The starting design is a 78-residue helical minibinder that rests its first two helices against the target, a beta/gamma crystallin domain-containing protein from Actinomycetes. The structures described here are computed, and every effect on binding is a model's prediction rather than a measurement.

Target: MLATVGITAALLVGGSTSANAINRWSCGSQYLNLVSTSTTCWANAGYASVTLYGVYSISSGNNAGYVQGSNGTTYFSKWQAKSIPTQTISGIRIY

Starting design: SNFRRFRNRFMNRLQRFSRSISPRYQRIFDQAMEMLEDLLDRLEAAGGAAAAELRRQLERLMRDMEDDFNDFMRELRQ

Backbone model:
């Protein structure tokens, strides 16, 4: 009767799961734009687990944070535009 | 400003060591950076006594961030 351990422990260990705040949003210049052939845009502080293919540029707007991708983690400051090696993004942090 | 220069240098260090930052230290640095950016935004809008208090808080946060980064580096070198 000890088969329940894996579910609860995994959720607790994954304390970085996005619980609120950061969300898909409009692509205004003040928001985080993750540029690809299918650009996605993000607002509000938090962490999001994602799968975004073919991202080659970051326009951060009024946001600092990082993205995690197949080429590693790329940090950005507010009001930056950065080129990155085209990669799959798996995580987004807005501070 | 002195605080913005610190922020920029700290972010550069995070980038340089990004492949080595453990989940524990990632959480520590994420929380610190969130506080830092919030205090910087608030300082930009403040004057007088409020600005003086924010500067004291920033100075303390910067020291704590340096200590945390040094702790991270010591663990990395073990």
């Amino acid at each position: 009767m000890l088969a329940t351990v894996g579910i609860t422990a995994a959720l607790l260990v994954g304390g970085s799961t996005s619980a609120n705040a950061i969300n898909r949003w409009s692509c205004g210049s003040q928001y985080l734009n993750l540029v690809s052939t299918s650009t996605t845009c993000w607002a509000n502080a938090g962490y999001a687990s994602v799968t975004l293919y073919g991202v080659y540029s970051i326009s951060s707007g009024n946001n600092a944070g990082y993205v995690q991708g197949s080429n590693g983690t790329t940090y950005f400051s507010k009001w930056q535009a950065k080129s990155i090696p085209t990669q799959t993004i798996s995580g987004i942090r807005i501070y | 400003s002195n605080f913005r220069r610190f922020r920029n240098r700290f972010m550069n260090r995070l980038q340089r060591f990004s492949r080595s930052i453990s989940p524990r230290y990632q959480r520590i640095f994420d929380q610190a950076m969130e506080m830092l950016e919030d205090l910087l935004d608030r300082l930009e809008a403040a004057g007088g006594a409020a600005a003086a208090e924010l500067r004291r808080q920033l100075e303390r946060l910067m020291r704590d961030m340096e200590d945390d980064f040094n702790d991270f580096m010591r663990e990395l070198r073990q």

From the binder's helix 1, Met11, Leu14 and Gln15 gather around Tyr75, on a target strand. Met11 also reaches the target's Tyr95, and Gln15 hydrogen-bonds to the target backbone at Thr73 and Tyr75.

On helix 2, Gln26 lies against the target's Tyr66 and hydrogen-bonds to Tyr75, while Asp30 hydrogen-bonds to Tyr66 and forms a salt bridge with the target's Arg93. Further along, the binder meets target loops: Met33 and Glu34 rest on Tyr95, Glu37 touches Ala64, and Asp41 pairs with Lys78. Each design below is compared with the template, the best design up to that point. Mutations are always in the binder.

Met35His, in helix 2, is predicted to strengthen binding. Neither the methionine nor the more polar histidine keeps steady contact with the target, so the interface does not explain the gain. This design becomes the template.

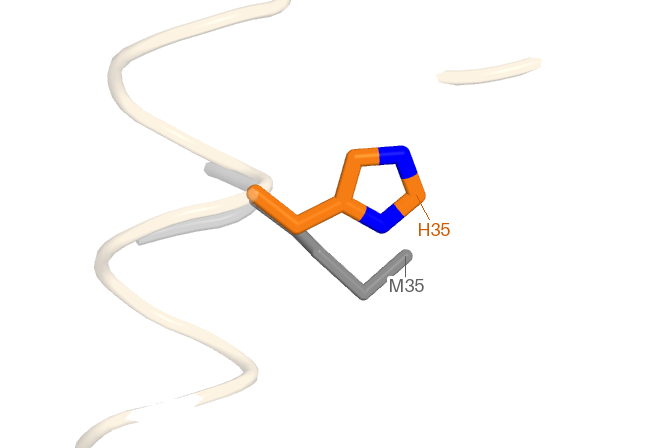
Met35His has no target residue close enough to draw; in the close-ups, the old side chain is gray, the new one orange and target residues blue. Only one of the repeated predictions is pictured each time, with dashes for its possible hydrogen bonds; the text counts only contacts that most of the models share.

Met11Ile+Leu14Phe+Asp30His+Glu34Val is predicted to weaken binding greatly, and the model cannot place this design reliably. In the template, Met11 and Leu14 cover the target's Tyr75, Asp30 engages Tyr66 and Arg93, and Met11, Asp30 and Glu34 all touch Tyr95. The mutations reshape the hydrophobic contacts and remove the charge facing Arg93. Either could be costly, but the design cannot separate them.

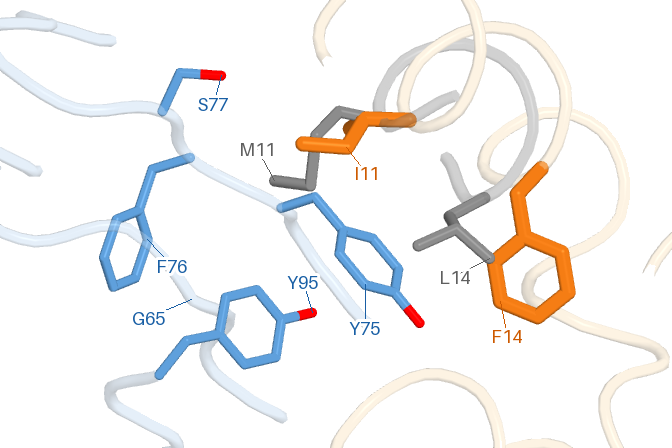
Met11Ile and Leu14Phe, laid onto the template's pose, with target Gly65, Tyr75, Phe76, Ser77 and Tyr95.

With Leu40Met, predicted binding is weaker. This helix 2 position has no lasting contact with the target before or after. Perhaps the branched leucine supports the binder's own fold better than a flexible methionine, but the contacts offer no evidence. Leu40 stays.

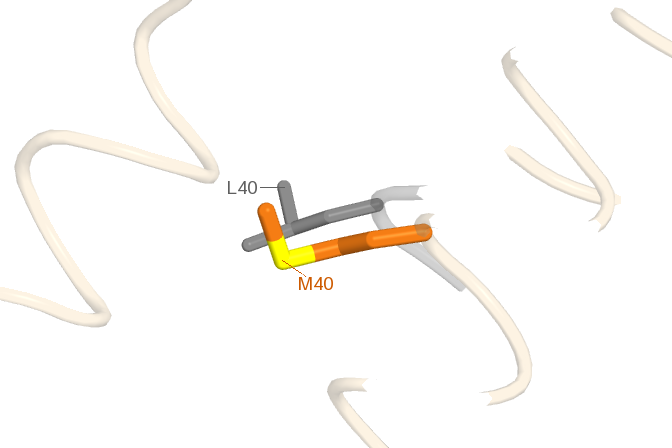
Leu40Met, with no target residue near enough to show.

Asp38Ala is predicted to strengthen binding. Neither side chain holds on to the target, so any effect is probably indirect. Alanine favors a helix more than aspartate does, and it removes a charge from an acidic stretch of helix 2. The template now carries Met35His+Asp38Ala.

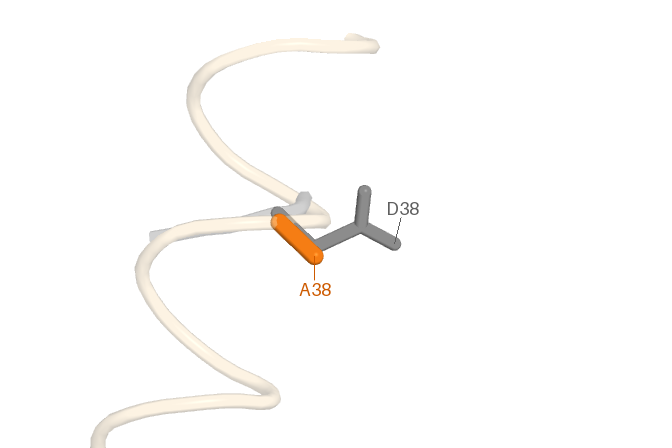
Asp38Ala, with no target residue within drawing range.

For Gln15His, the model predicts much weaker binding. Histidine still lies against the target, at Thr74 and Tyr75, but the hydrogen bonds to the backbone of Thr73 and Tyr75 are gone. Glutamine's amide can both donate and accept at the end of a flexible arm, which suits the exposed edge of a strand. A rigid ring apparently cannot match that geometry, and Gln15 is retained.

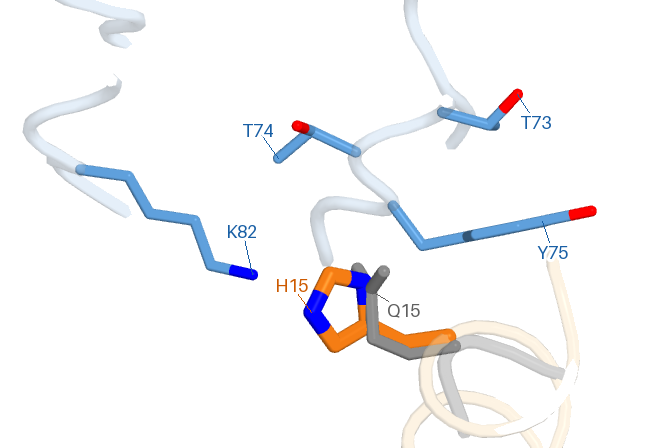
Gln15His beside target Thr73, Thr74, Tyr75 and Lys82.

Leu14Ile+Gln15Asp+Ser18Ile+Met33Val is expected to weaken binding sharply, leaving no dependable pose. The template's Leu14, Gln15 and, lightly, Ser18 meet the target strand around Tyr75, while Met33 meets Tyr95. Aspartate is shorter than glutamine and lacks its hydrogen-bond donor, and the other replacements are beta-branched, a shape that helices accommodate less readily. Any of these could contribute, and none is kept.

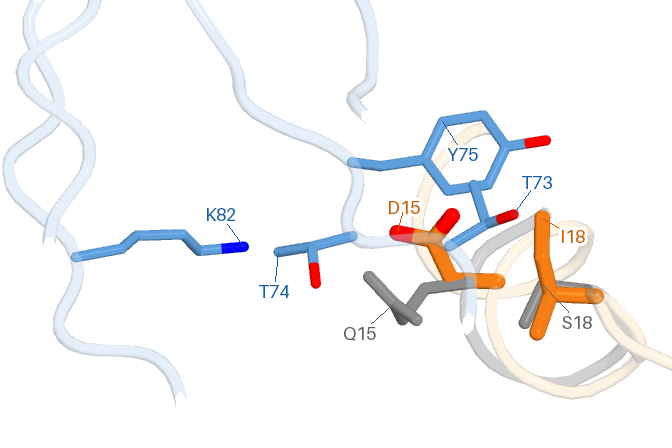
Gln15Asp and Ser18Ile, superimposed on the template's pose, near target Thr73, Thr74, Tyr75 and Lys82.

Asn8Asp leaves predicted binding about the same. Both residues only graze the target's Ser77 from helix 1, and such a marginal contact seems indifferent to the added charge. The template keeps Asn8.

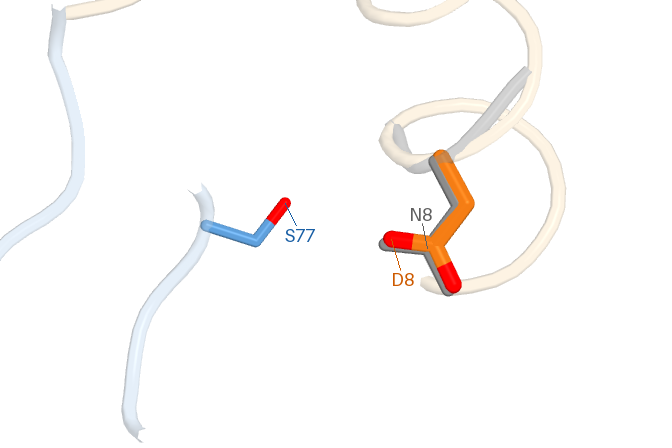
Asn8Asp next to target Ser77.

Leu14Glu is predicted to weaken binding severely. Leucine sets a nonpolar surface against the target's Tyr75, whereas the glutamate design has no trustworthy placement. A likely reason is that a carboxylate would have to shed water to sit beside that ring, with little in return. Leu14 remains.

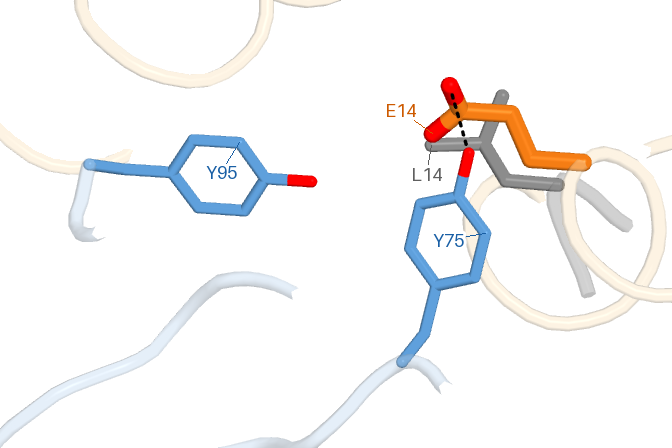
Leu14Glu with target Tyr75 and Tyr95.

Stronger binding is predicted for Ala32Arg+Leu54Ile+Arg55Lys+Asp64Glu. Position 32 is in helix 2 and the rest are in helix 3, and none makes steady contact with the target in either form. The helix 3 changes are conservative, while Ala32Arg adds a long, positive side chain. The contacts do not account for the gain, and no single mutation can be credited. All four join the template.

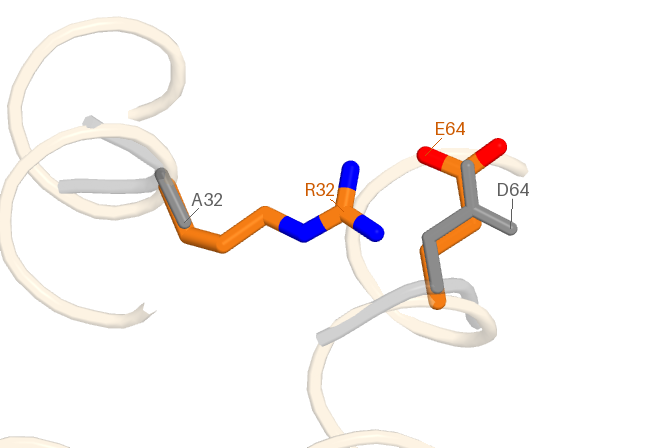
Ala32Arg and Asp64Glu, with no target residue close enough to appear.

Leu14Val brings a large predicted loss of binding. Valine still touches the target's Tyr75, so the mere presence of a contact does not explain the difference. It is shorter than leucine and less suited to a helix, and may fill the space less well. Taken with Leu14Glu, this suggests that the position needs leucine's size and shape as well as its nonpolar character. The template is unchanged.

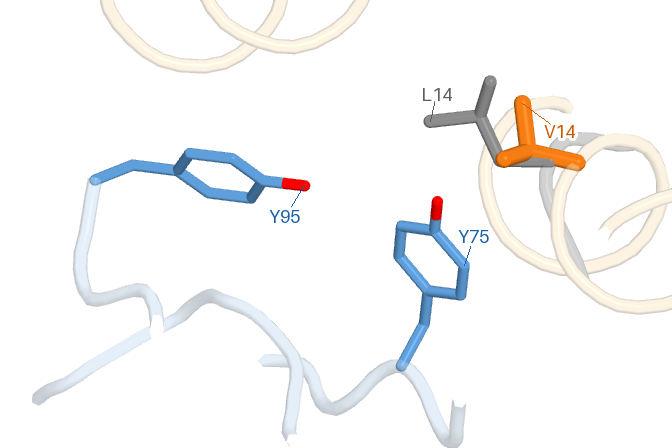
Leu14Val alongside target Tyr75 and Tyr95.

Gln31Val makes no appreciable difference to predicted binding. Although it adjoins Asp30 in helix 2, neither glutamine nor valine engages the target steadily here. The mutation is not carried forward.

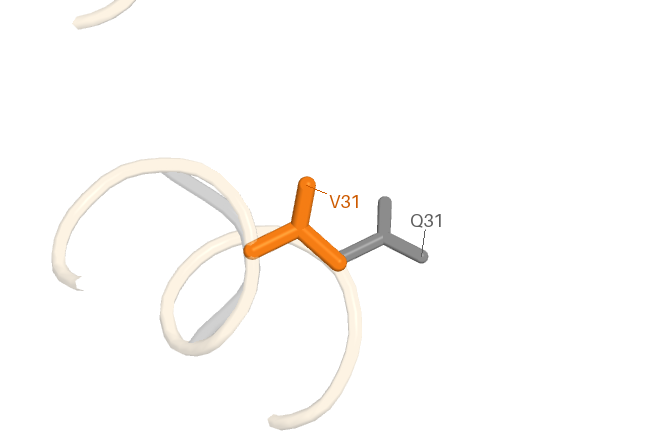
Gln31Val, with no target residue nearby to draw.

With Glu34Trp, predicted binding holds roughly level. Tryptophan rests against the target's Tyr95 just as glutamate does. Trading a charge for a large aromatic ring brings no new partner and no evident benefit, so Glu34 stays.

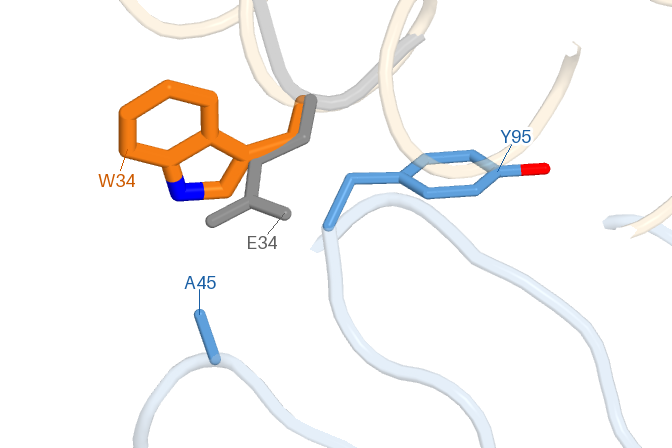
Glu34Trp near target Ala45 and Tyr95.

Asp30Ala is predicted to weaken binding greatly. Aspartate sits against the target's Tyr66 and Arg93, hydrogen-bonding to the first and pairing with the charge of the second. Alanine loses these interactions and merely brushes Tyr95. On the other helix, Gln15 also loses its hydrogen bond to the target's Thr73 backbone, which suggests that Asp30 helps position the whole binder. The aspartate is kept.

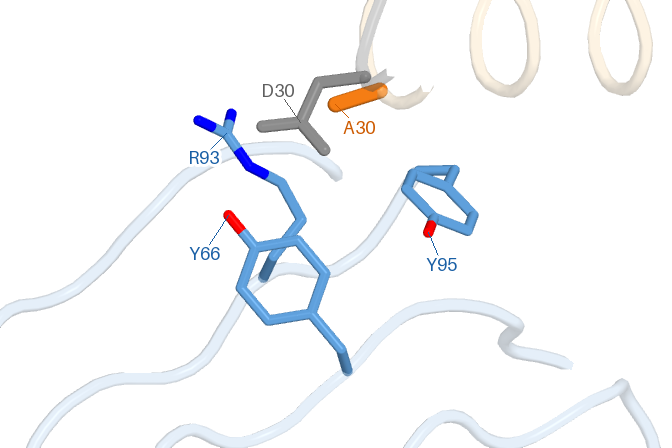
Asp30Ala facing target Tyr66, Arg93 and Tyr95.

Ser18Thr+Asp30Met+Glu34Tyr+Asp41Glu gives far weaker predicted binding, and its placement on the target is uncertain. In the template, Ser18 skims the target's Thr73 and Tyr75, Glu34 meets Tyr95, and Asp30 and Asp41 form salt bridges with Arg93 and Lys78. Methionine cannot replace the carboxylate at position 30, a plausible cause given Asp30Ala, though the other mutations may add to the loss. The template stands.

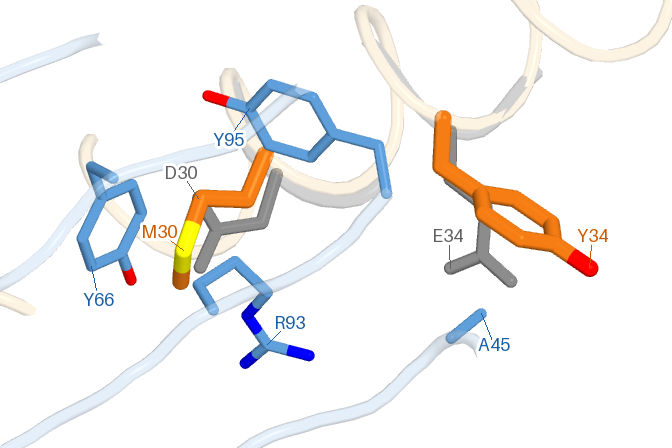
Asp30Met and Glu34Tyr, overlaid on the template's pose, with target Ala45, Tyr66, Arg93 and Tyr95.

Glu34Met is predicted to have little effect on binding. Methionine keeps the contact with the target's Tyr95. Since glutamate, tryptophan and methionine fare alike, this contact seems to depend little on charge or aromaticity. Glu34 remains in the template.

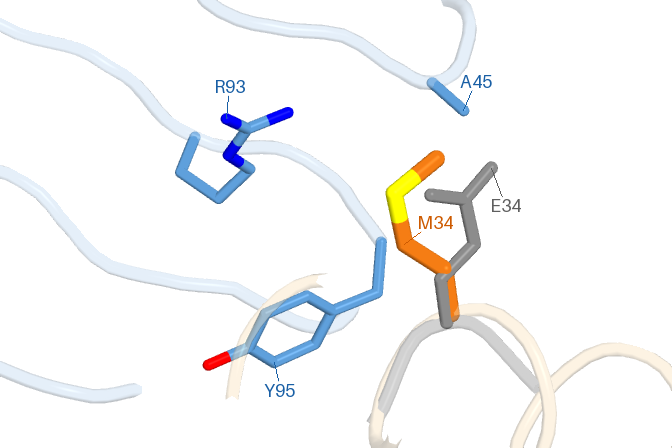
Glu34Met beside target Ala45, Arg93 and Tyr95.

Leu14Ile+Gln15Asn+Ile21Gln+Gln26His is predicted to weaken binding drastically, and the model finds no convincing pose. All four original residues touch the target's Tyr75, though Ile21, in a binder loop, does so only faintly. Asparagine keeps the amide of Gln15 but may fall short of the target backbone. Isoleucine alters the shape at position 14, and histidine could disturb Gln26's hydrogen bond to Tyr75 and its contact with Tyr66. Their separate effects are unknown, and none is adopted.

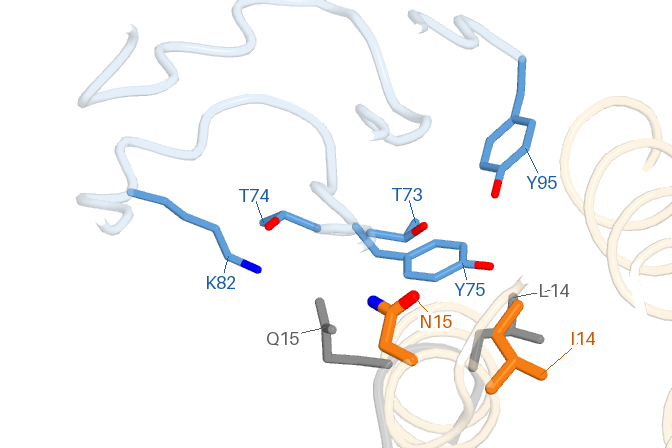
Gln15Asn and Leu14Ile, placed on the template's pose, with target Thr73, Thr74, Tyr75, Lys82 and Tyr95.

The best design overall is the starting sequence with Ala32Arg+Met35His+Asp38Ala+Leu54Ile+Arg55Lys+Asp64Glu: SNFRRFRNRFMNRLQRFSRSISPRYQRIFDQRMEHLEALLDRLEAAGGAAAAEIKRQLERLMREMEDDFNDFMRELRQ

It is predicted to bind much more strongly than the start, with a confidently modelled interface. Its contacts are essentially the original ones, except that Met11 no longer steadily touches the target's Tyr95. Every retained mutation lies outside those contacts, so the gain may come from better support of the binding helices, though that is an inference.

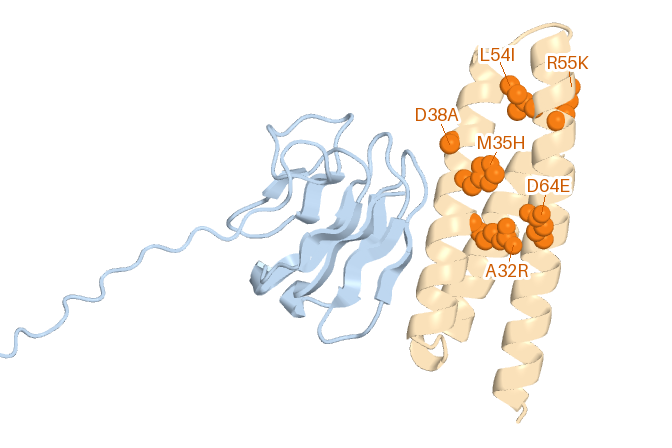
The final complex, with the target in pale blue, the binder in pale orange and side chains that differ from the start as orange spheres.

On this target, the predictions favor a binder that surrounds Tyr75 while engaging Tyr66 and Arg93. The clearest preferences, each supported by single mutations, are a nonpolar leucine at binder position 14 against Tyr75, a glutamine at 15 whose amide reaches the backbone of Thr73 and Tyr75, and an aspartate at 30 to link Tyr66 with Arg93. The binder's Met11 and Met33 supply further nonpolar contact, Gln26 a hydrogen bond, Glu37 a contact with Ala64 and Asp41 a salt bridge to Lys78, but none is tested alone. Position 34 accepts varied long or bulky side chains against Tyr95, and positions 8 and 31 tolerate the changes tried.

The predictions argue against a charged or smaller residue at 14, histidine at 15, losing the carboxylate at 30, methionine at 40, and changing several contact residues at once. They favor preserving the interface and seeking gains in helices 2 and 3, at positions that do not touch the target.